Q: The target is the bacterial ferrous iron transporter FeoA-like domain-containing protein.

Target sequence: MTHDKKKTPKILALVQAPPGVPLKLVSIDGGQGVRQRLFALGLHIEDTIELQSQAILRGPVLVHNLASNTSIALGRGVAQKIVVERLDER

Starting minibinder sequence: SEFFAVLIHIYKGEKVVFYADEGDKERIDKLMKNVDKYDIDVIVKKVSPEEYKKYKKERRKGLKLLEKLLQ

Folding the sequences together gives this model.
């Protein structure tokens, strides 16, 4: 019988994702201003991104957009509104 | 040597794009770690030496902003 009592969800907040794992940007859980701000940063729905390092408790969230080969510093408030899908199965 | 395009956007304010080199990297990294302090957005992209040479004349405003924010 297969059961995994606790497992990282496939869909999760960006700030809760493991670093160095390919992630698909699924949605932005904020208003039009947040969406417009992230679009200006080159972060679009369906982009593949990675957390660059473990900034899980404080400070800006550093993201690499694999499609554009850019490094982006997100304020923590904005980063908390990004929803991603893990592209690995582990 | 590495070269970069840097975009700094002050939320609901000025947007500055400039080109930088390895000599600027430590200060850019420090800025990226402090974006919450100034309510800014920062994007950095590696660029070719050819692109850097073509567009580097727009550096003055961006470097002044970088210096102002890092005081």
């Amino acid at each position: 019988m297969t059961h995994d009592k606790k497992k990282t969800p496939k869909i999760l907040a960006l700030v809760q994702a493991p670093p160095g794992v390919p992630l698909k940007l699924v949605s932005i859980d904020g208003g039009q201003g947040v969406r417009q701000r992230l679009f200006a940063l080159g972060l679009h729905i369906e982009d593949t991104i990675e957390l660059q390092s473990q900034a899980i408790l404080r400070g800006p969230v550093l993201v690499h957009n694999l499609a554009s080969n850019t490094s982006i510093a997100l304020g923590r408030g904005v980063a908390q509104k990004i929803v991603v899908e893990r592209l690995d199965e582990r | 040597s590495e070269f970069f395009a840097v975009l700094i956007h002050i939320y609901k304010g000025e947007k500055v794009v400039f080109y930088a080199d390895e000599g600027d990297k430590e200060r850019i990294d420090k800025l990226m770690k402090n974006v919450d302090k100034y309510d800014i957005d920062v994007i950095v992209k590696k660029v070719s030496p050819e692109e850097y040479k073509k567009y580097k004349k727009e550096r003055r405003k961006g470097l002044k902003l970088l210096e102002k924010l890092l005081q």

A: All structures and binding outcomes described here are computed, not measured.

Q: Trial 1 makes three changes to the binder: V35→A in helix 1, with I40→V and V42→A in strand 3. How does it compare with the start?

A: The modelled interaction gets weaker, so the start remains the reference, the best design so far. Binder V35 rests against target P60 and A73, and I40 grazes target R37, but neither replacement keeps a steady contact. The backbone hydrogen bond at binder position 42 moves from target A73 to G75. The pose shifts, and binder D36 and D39 lose their contacts too. Trimming three hydrophobic side chains may loosen the fit, though their effects cannot be separated.

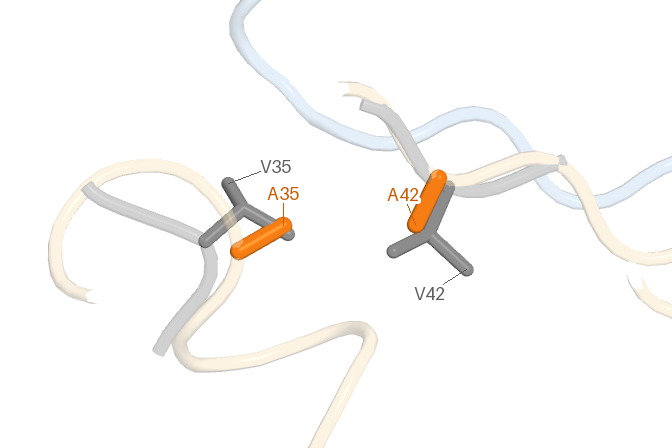
V42→A and V35→A, with the old binder laid onto the new pose and no target residue near enough to draw; close-ups show old side chains in gray, new ones in orange and target residues in blue. Each close-up shows one of several predicted models, with close polar atoms joined by dashes; some don't hold up in repeat predictions, and the text doesn't count them.

Q: What does M32→T, in the binder's helix 1, do in trial 2?

A: It gives a far poorer predicted binder. Methionine lies across target S71, I72 and A73, and with threonine the binder cannot be placed reliably. A short, branched, polar side chain probably cannot cover this target strand as the long, flexible methionine does.

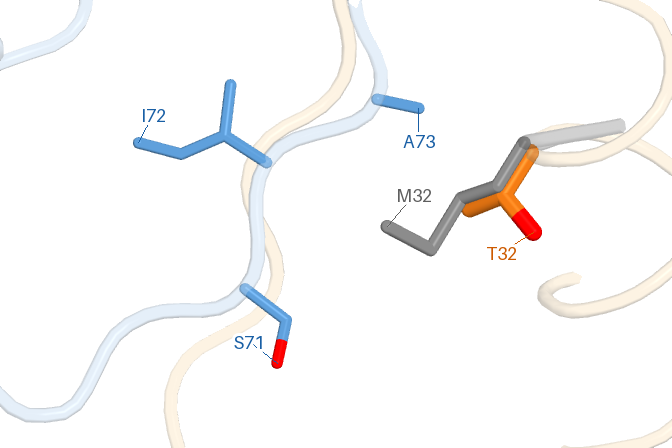
M32→T beside target S71, I72 and A73.

Q: Trial 3 tries I10→F in strand 1. What happens?

A: The modelled interaction gets stronger, and this variant becomes the reference. Binder I10 has no steady target contact, whereas F10 hydrogen-bonds to target R37 through its backbone. The backbones of binder H9 and Y11 join in, as does the H9 side chain, while binder D39 loses its salt bridge to that arginine. Since F10 bonds through its main chain, the ring may help indirectly, by settling this segment around R37.

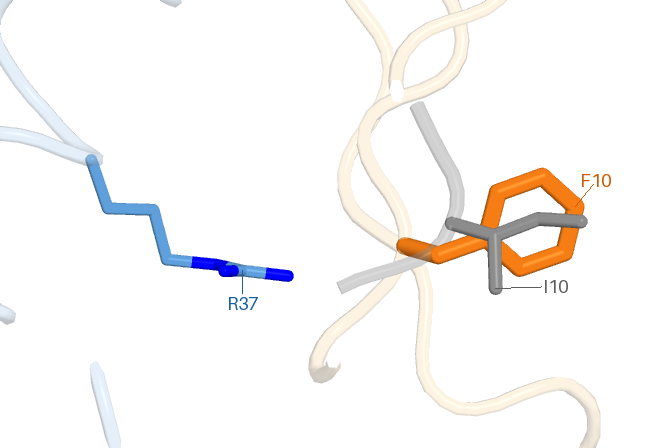
I10→F with target R37.

Q: And V42→I, in strand 3, for trial 4?

A: This variant is expected to be a much weaker binder than the reference. Binder V42 pairs backbone to backbone with target A73, and isoleucine leaves no dependable model of the complex. Isoleucine has the same backbone groups, so the likely difficulty is fitting one more carbon where the strands meet.

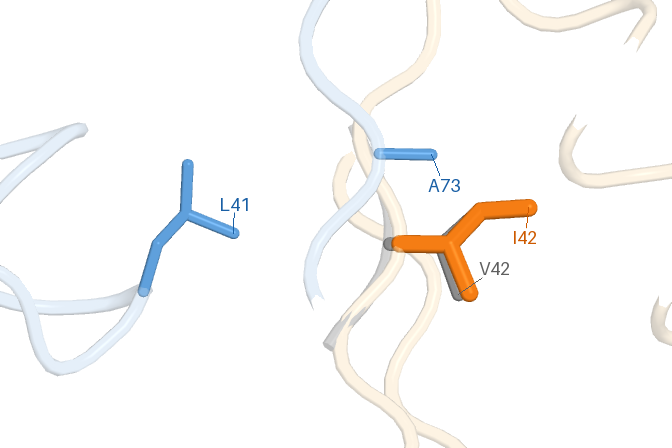
V42→I near target L41 and A73.

Q: Trial 5 combines M32→Q and D36→S in helix 1 with K45→L in strand 3. How does it fare?

A: It is a far poorer predicted binder. In the reference, binder M32 covers target S71 to A73, D36 hydrogen-bonds to the backbone of target R76, and K45 leans on target T70. The variant's placement is too uncertain to say what replaces these contacts. Losing methionine is a plausible cause, given trial 2, but either other change could contribute.

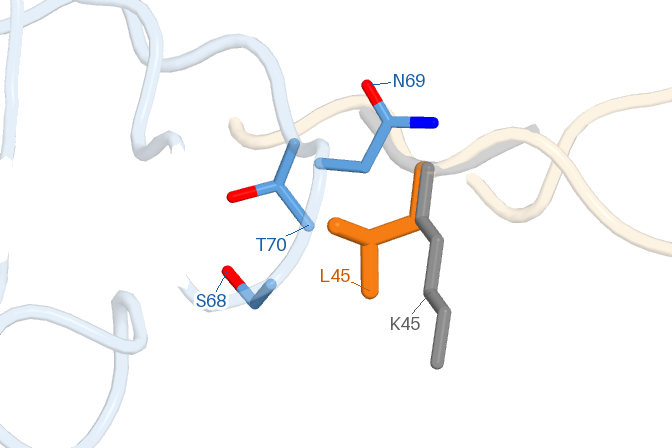
K45→L near target S68, N69 and T70, with the variant laid onto the earlier design's pose.

Q: What comes of V42→F in trial 6?

A: The modelled interaction gets much weaker. Where valine pairs with the backbone of target A73, phenylalanine yields no trustworthy arrangement. As with isoleucine, added bulk may keep the two strands from lying together.

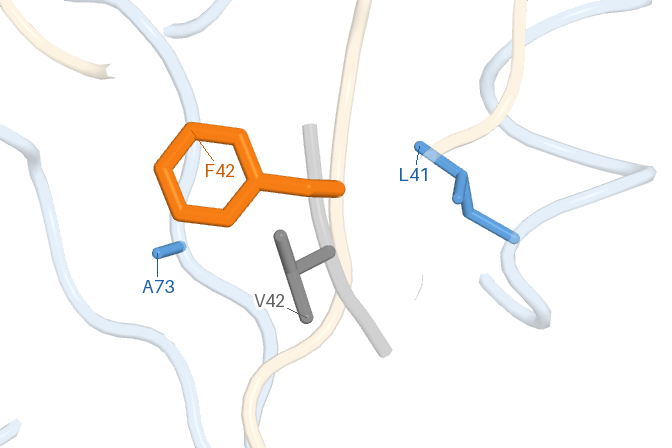
V42→F with target L41 and A73.

Q: Trial 7 makes I40→F, earlier in strand 3. What is the result?

A: A much weaker binder is expected. Binder I40 only brushes target G75 in the reference, yet with phenylalanine the complex cannot be modelled with confidence. So slight a contact does not explain the loss; isoleucine may matter to the binder's own fold.

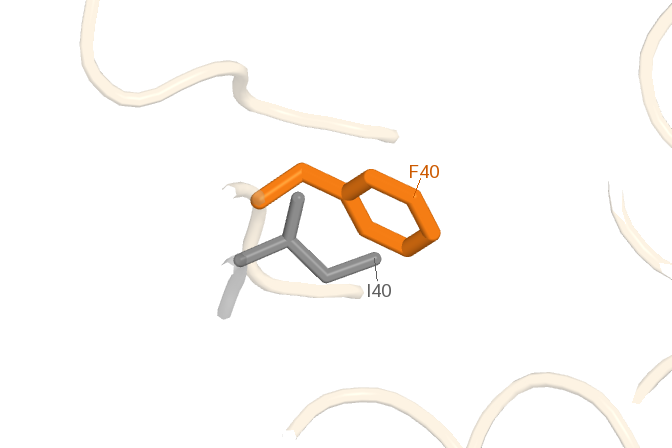
I40→F, with no target residue close enough to draw.

Q: In trial 8, H9→Y, F10→E and Y11→F alter strand 1 and the following loop. What do they do together?

A: They make a far poorer predicted binder. All three original residues offer backbone hydrogen bonds to target R37, and H9 also engages it with its side chain. The variant has no reliable placement, even though glutamate could in principle pair with arginine. The segment's shape may be disturbed, but no single change can be blamed.

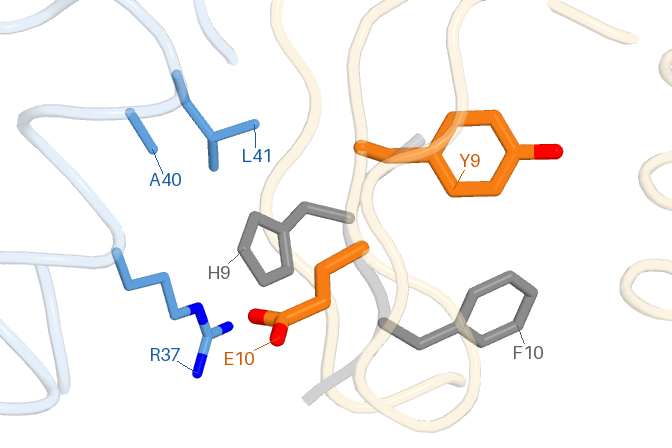
H9→Y and F10→E near target R37, A40 and L41.

Q: How about V42→Y in trial 9?

A: The modelled interaction again gets far weaker. No credible complex emerges to preserve valine's backbone pairing with target A73. Isoleucine, phenylalanine and tyrosine all fare badly here, which suggests a size limit that a polar hydroxyl does nothing to relieve.

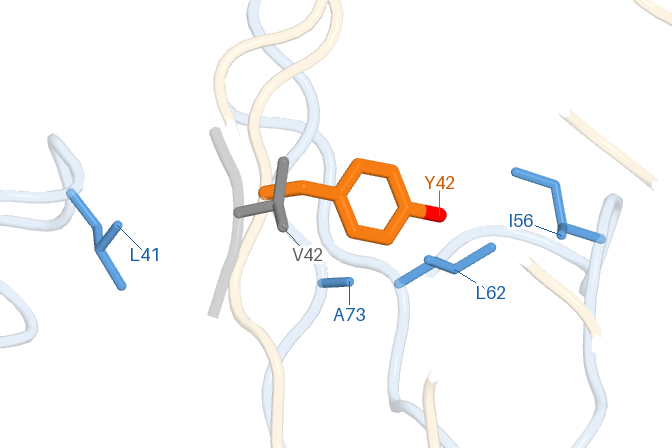
V42→Y among target L41, I56, L62 and A73.

Q: Trial 10 makes the loop change Y11→N. Where does that leave the design?

A: It is expected to be a weaker binder. Asparagine forms its own hydrogen bond to target R37, replacing the one from the tyrosine backbone, but binder H9 and F10 lose theirs. One bond apparently does not make up for a network spread over neighboring residues.

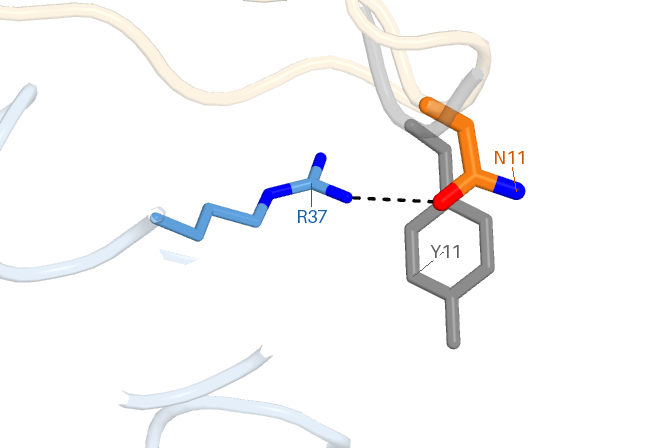
Y11→N beside target R37.

Q: Does R27→K, in the binder's helix 1, make a difference in trial 11?

A: Yes, the modelled interaction gets weaker. Neither side chain touches the target steadily, and both are positive, yet binder H9 and F10 lose their hydrogen bonds to target R37. The effect seems indirect, and the contacts do not show how it arises.

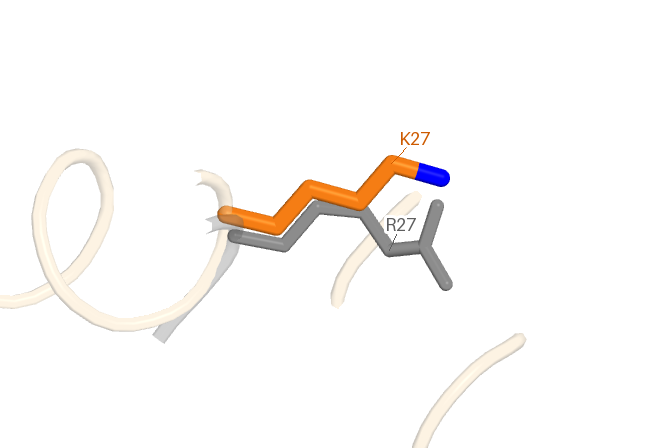
R27→K, with no target residue within drawing distance.

Q: Trial 12 tries I43→V in strand 3. How does it compare?

A: It is a better predicted binder and becomes the reference, carrying both F10 and V43. Valine sits against the same target residues as isoleucine: L41, T70 and I72. Elsewhere, binder H9 gains contact with target L41, while binder Y11 loses its backbone bond to target R37. The smaller side chain may let the surfaces settle together while still covering this largely hydrophobic patch.

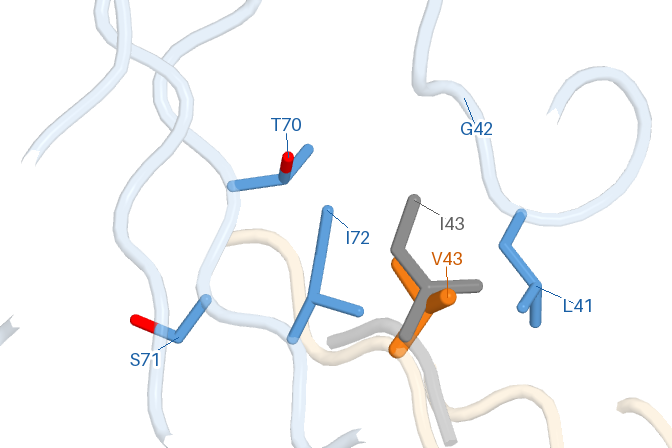
I43→V with target L41, G42, T70, S71 and I72.

Q: Trial 13 brings F10→S in strand 1, D36→N in helix 1 and K45→Q in strand 3. What follows?

A: The modelled interaction gets stronger, and all three changes enter the reference. Binder S10 keeps the backbone bond to target R37, so that bond needs no aromatic ring, and Q45 rests on target T70 as lysine does. Binder N36 bonds to the backbones of target R58 and R76, where aspartate reaches only R76. An amide can donate as well as accept hydrogen bonds, which may suit these loops.

Binder H9 also gives up its side-chain contacts with target R37 and meets A40, while target R76 gains a contact with binder Y11 and a salt bridge with binder D39. The credit belongs to the three changes as a set.

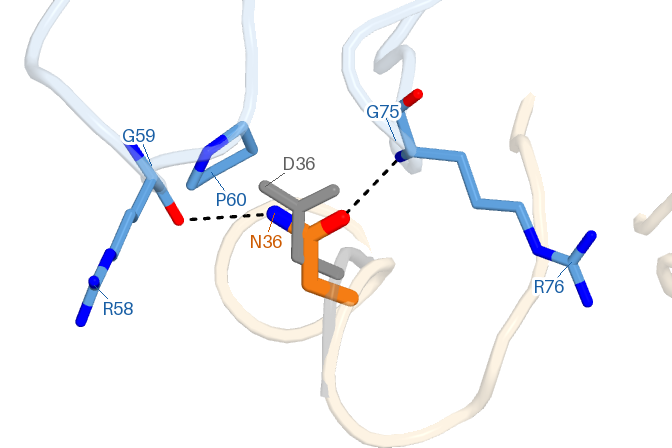
D36→N among target R58, G59, P60, G75 and R76.

Q: What does I40→N in strand 3 give in trial 14?

A: A far poorer predicted binder. Isoleucine has just a glancing contact with target G75, but asparagine leaves the binder's position unresolved. Taken with phenylalanine, and with valine in the mixed first trial, this hints that the binder needs a hydrophobic side chain of isoleucine's shape to support strand 3.

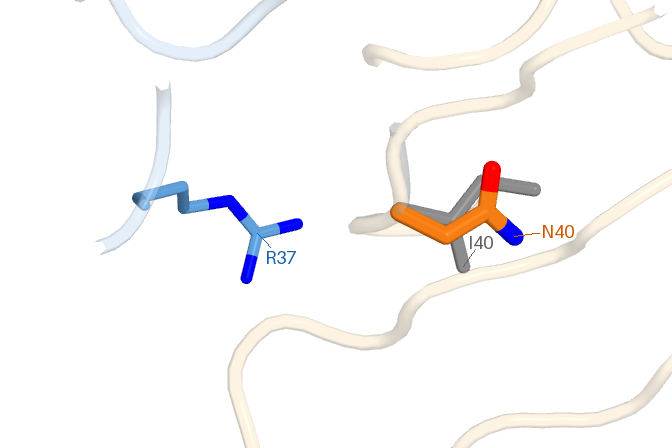
I40→N near target R37.

Q: Trial 15 changes the next binder residue, D41→A. What is the effect?

A: The modelled interaction becomes much weaker. Binder D41 forms a salt bridge with target R37, hydrogen-bonds to the backbone of target G75, and touches target L41 and L74. Alanine retains only the L41 contact. Binder Y11 also stops resting on target R37 and R76, and M32 loses target I72, although N36 adds a bond to the backbone of target G59. The carboxylate appears to anchor the binder between the target's helix and loop.

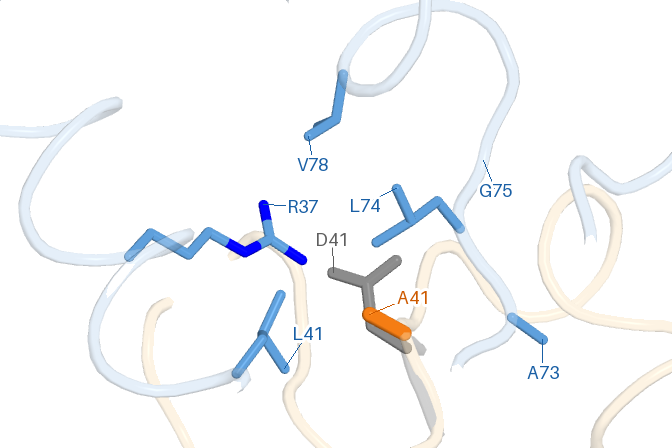
D41→A with target R37, L41, A73, L74, G75 and V78.

Q: And H9→D, Y11→R and D41→N together, in trial 16?

A: That combination is expected to bind far more weakly. Binder N41 keeps aspartate's contacts with target L41, L74 and G75 but lacks the salt bridge to R37. Binder D9 forms one instead and touches target R37 and L41, without histidine's backbone bond or its contact with target A40. Binder R11 only skims target R37, where tyrosine engages both R37 and R76. The salt bridge from binder D39 to target R76 and the contact from V43 to target T70 also go, while N36 gains a bond to target G59. The position of the negative charge may matter, though the three changes are not tested apart.

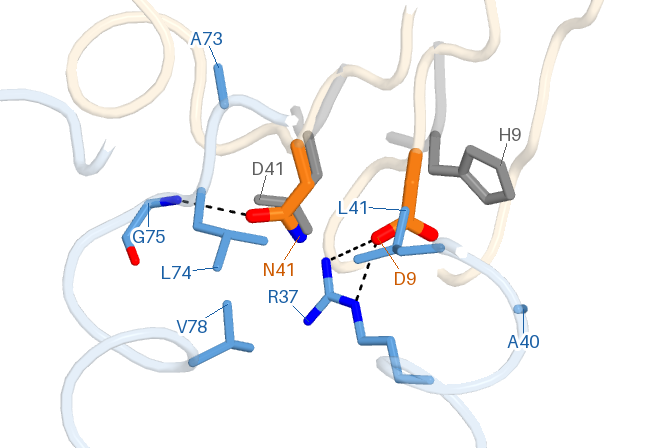
D41→N and H9→D with target residues including R37, A40, L41, L74 and G75.

Q: Trial 17 makes V44→A in strand 3. How does that turn out?

A: The result is a much poorer predicted binder. Alanine preserves valine's backbone pairing with target S71, but binder H9 loses target A40 and N36 loses its bond to target R58. Valine favors strand structure more than alanine does, so it may steady the binder; the modest contact differences alone hardly explain so large a drop.

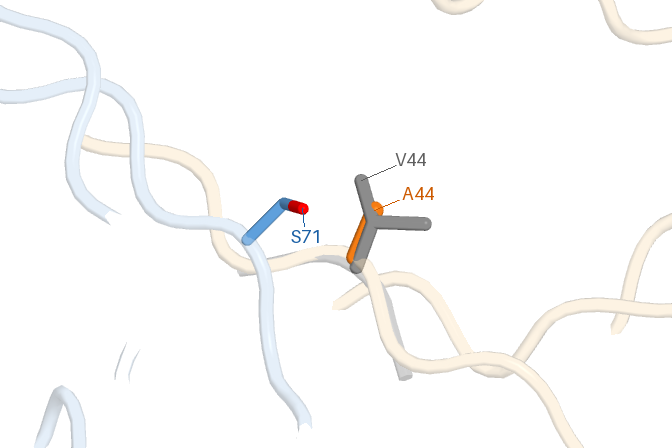
V44→A beside target S71.

Q: What about N36→S, in helix 1, for trial 18?

A: The modelled interaction gets far weaker. Asparagine spans the backbones of target R58 and R76, whereas serine touches only G75 and bonds to its backbone. Binder H9 moves its side chain from target A40 back to R37, and Q45 gains a bond to the backbone of target S68, without making up the loss. Serine is probably too short to link the two loops.

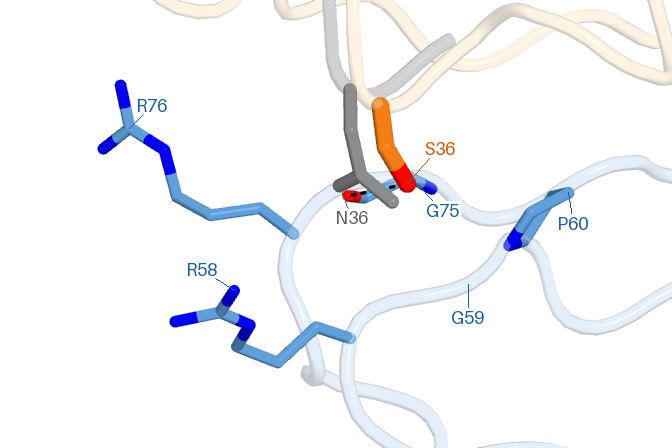
N36→S among target R58, G59, P60, G75 and R76.

Q: Which design ranks best overall?

A: The reference from trial 13, which is expected to be a much stronger binder than the start. It carries I10→S, D36→N, I43→V and K45→Q.

Its sequence: SEFFAVLIHSYKGEKVVFYADEGDKERIDKLMKNVNKYDIDVVVQKVSPEEYKKYKKERRKGLKLLEKLLQ

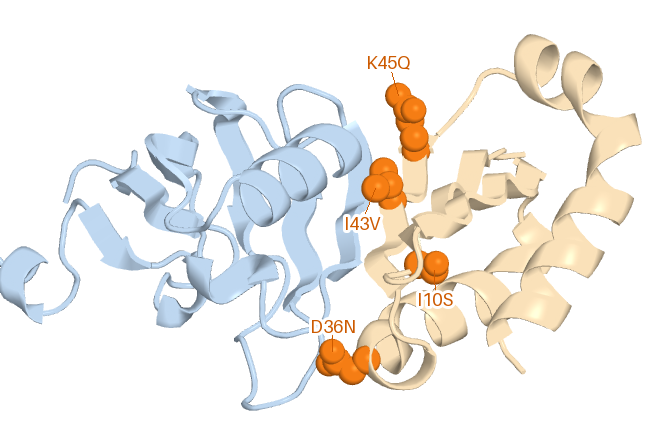
The whole final complex, with the target pale blue, the binder pale orange and side chains that differ from the start as orange spheres.

Q: What does this target want from a binder?

A: The predictions favor a binder strand that pairs with target A73 and S71 through valines at 42 and 44, with valine at 43 covering target L41, T70 and I72. From helix 1, they favor the long hydrophobic M32 over that target strand, V35 against target P60 and A73, and an amide at 36 linking the backbones of target R58 and R76. Target R37 is best met by binder D41 and hydrogen bonds from positions 9 to 11, while binder Y11 and D39 engage target R76.

They disfavor enlarging binder V42, shortening M32, N36 or V44, and removing the carboxylate of D41. They also favor keeping Y11, along with I40 and R27, which appear to matter despite having little or no contact with the target.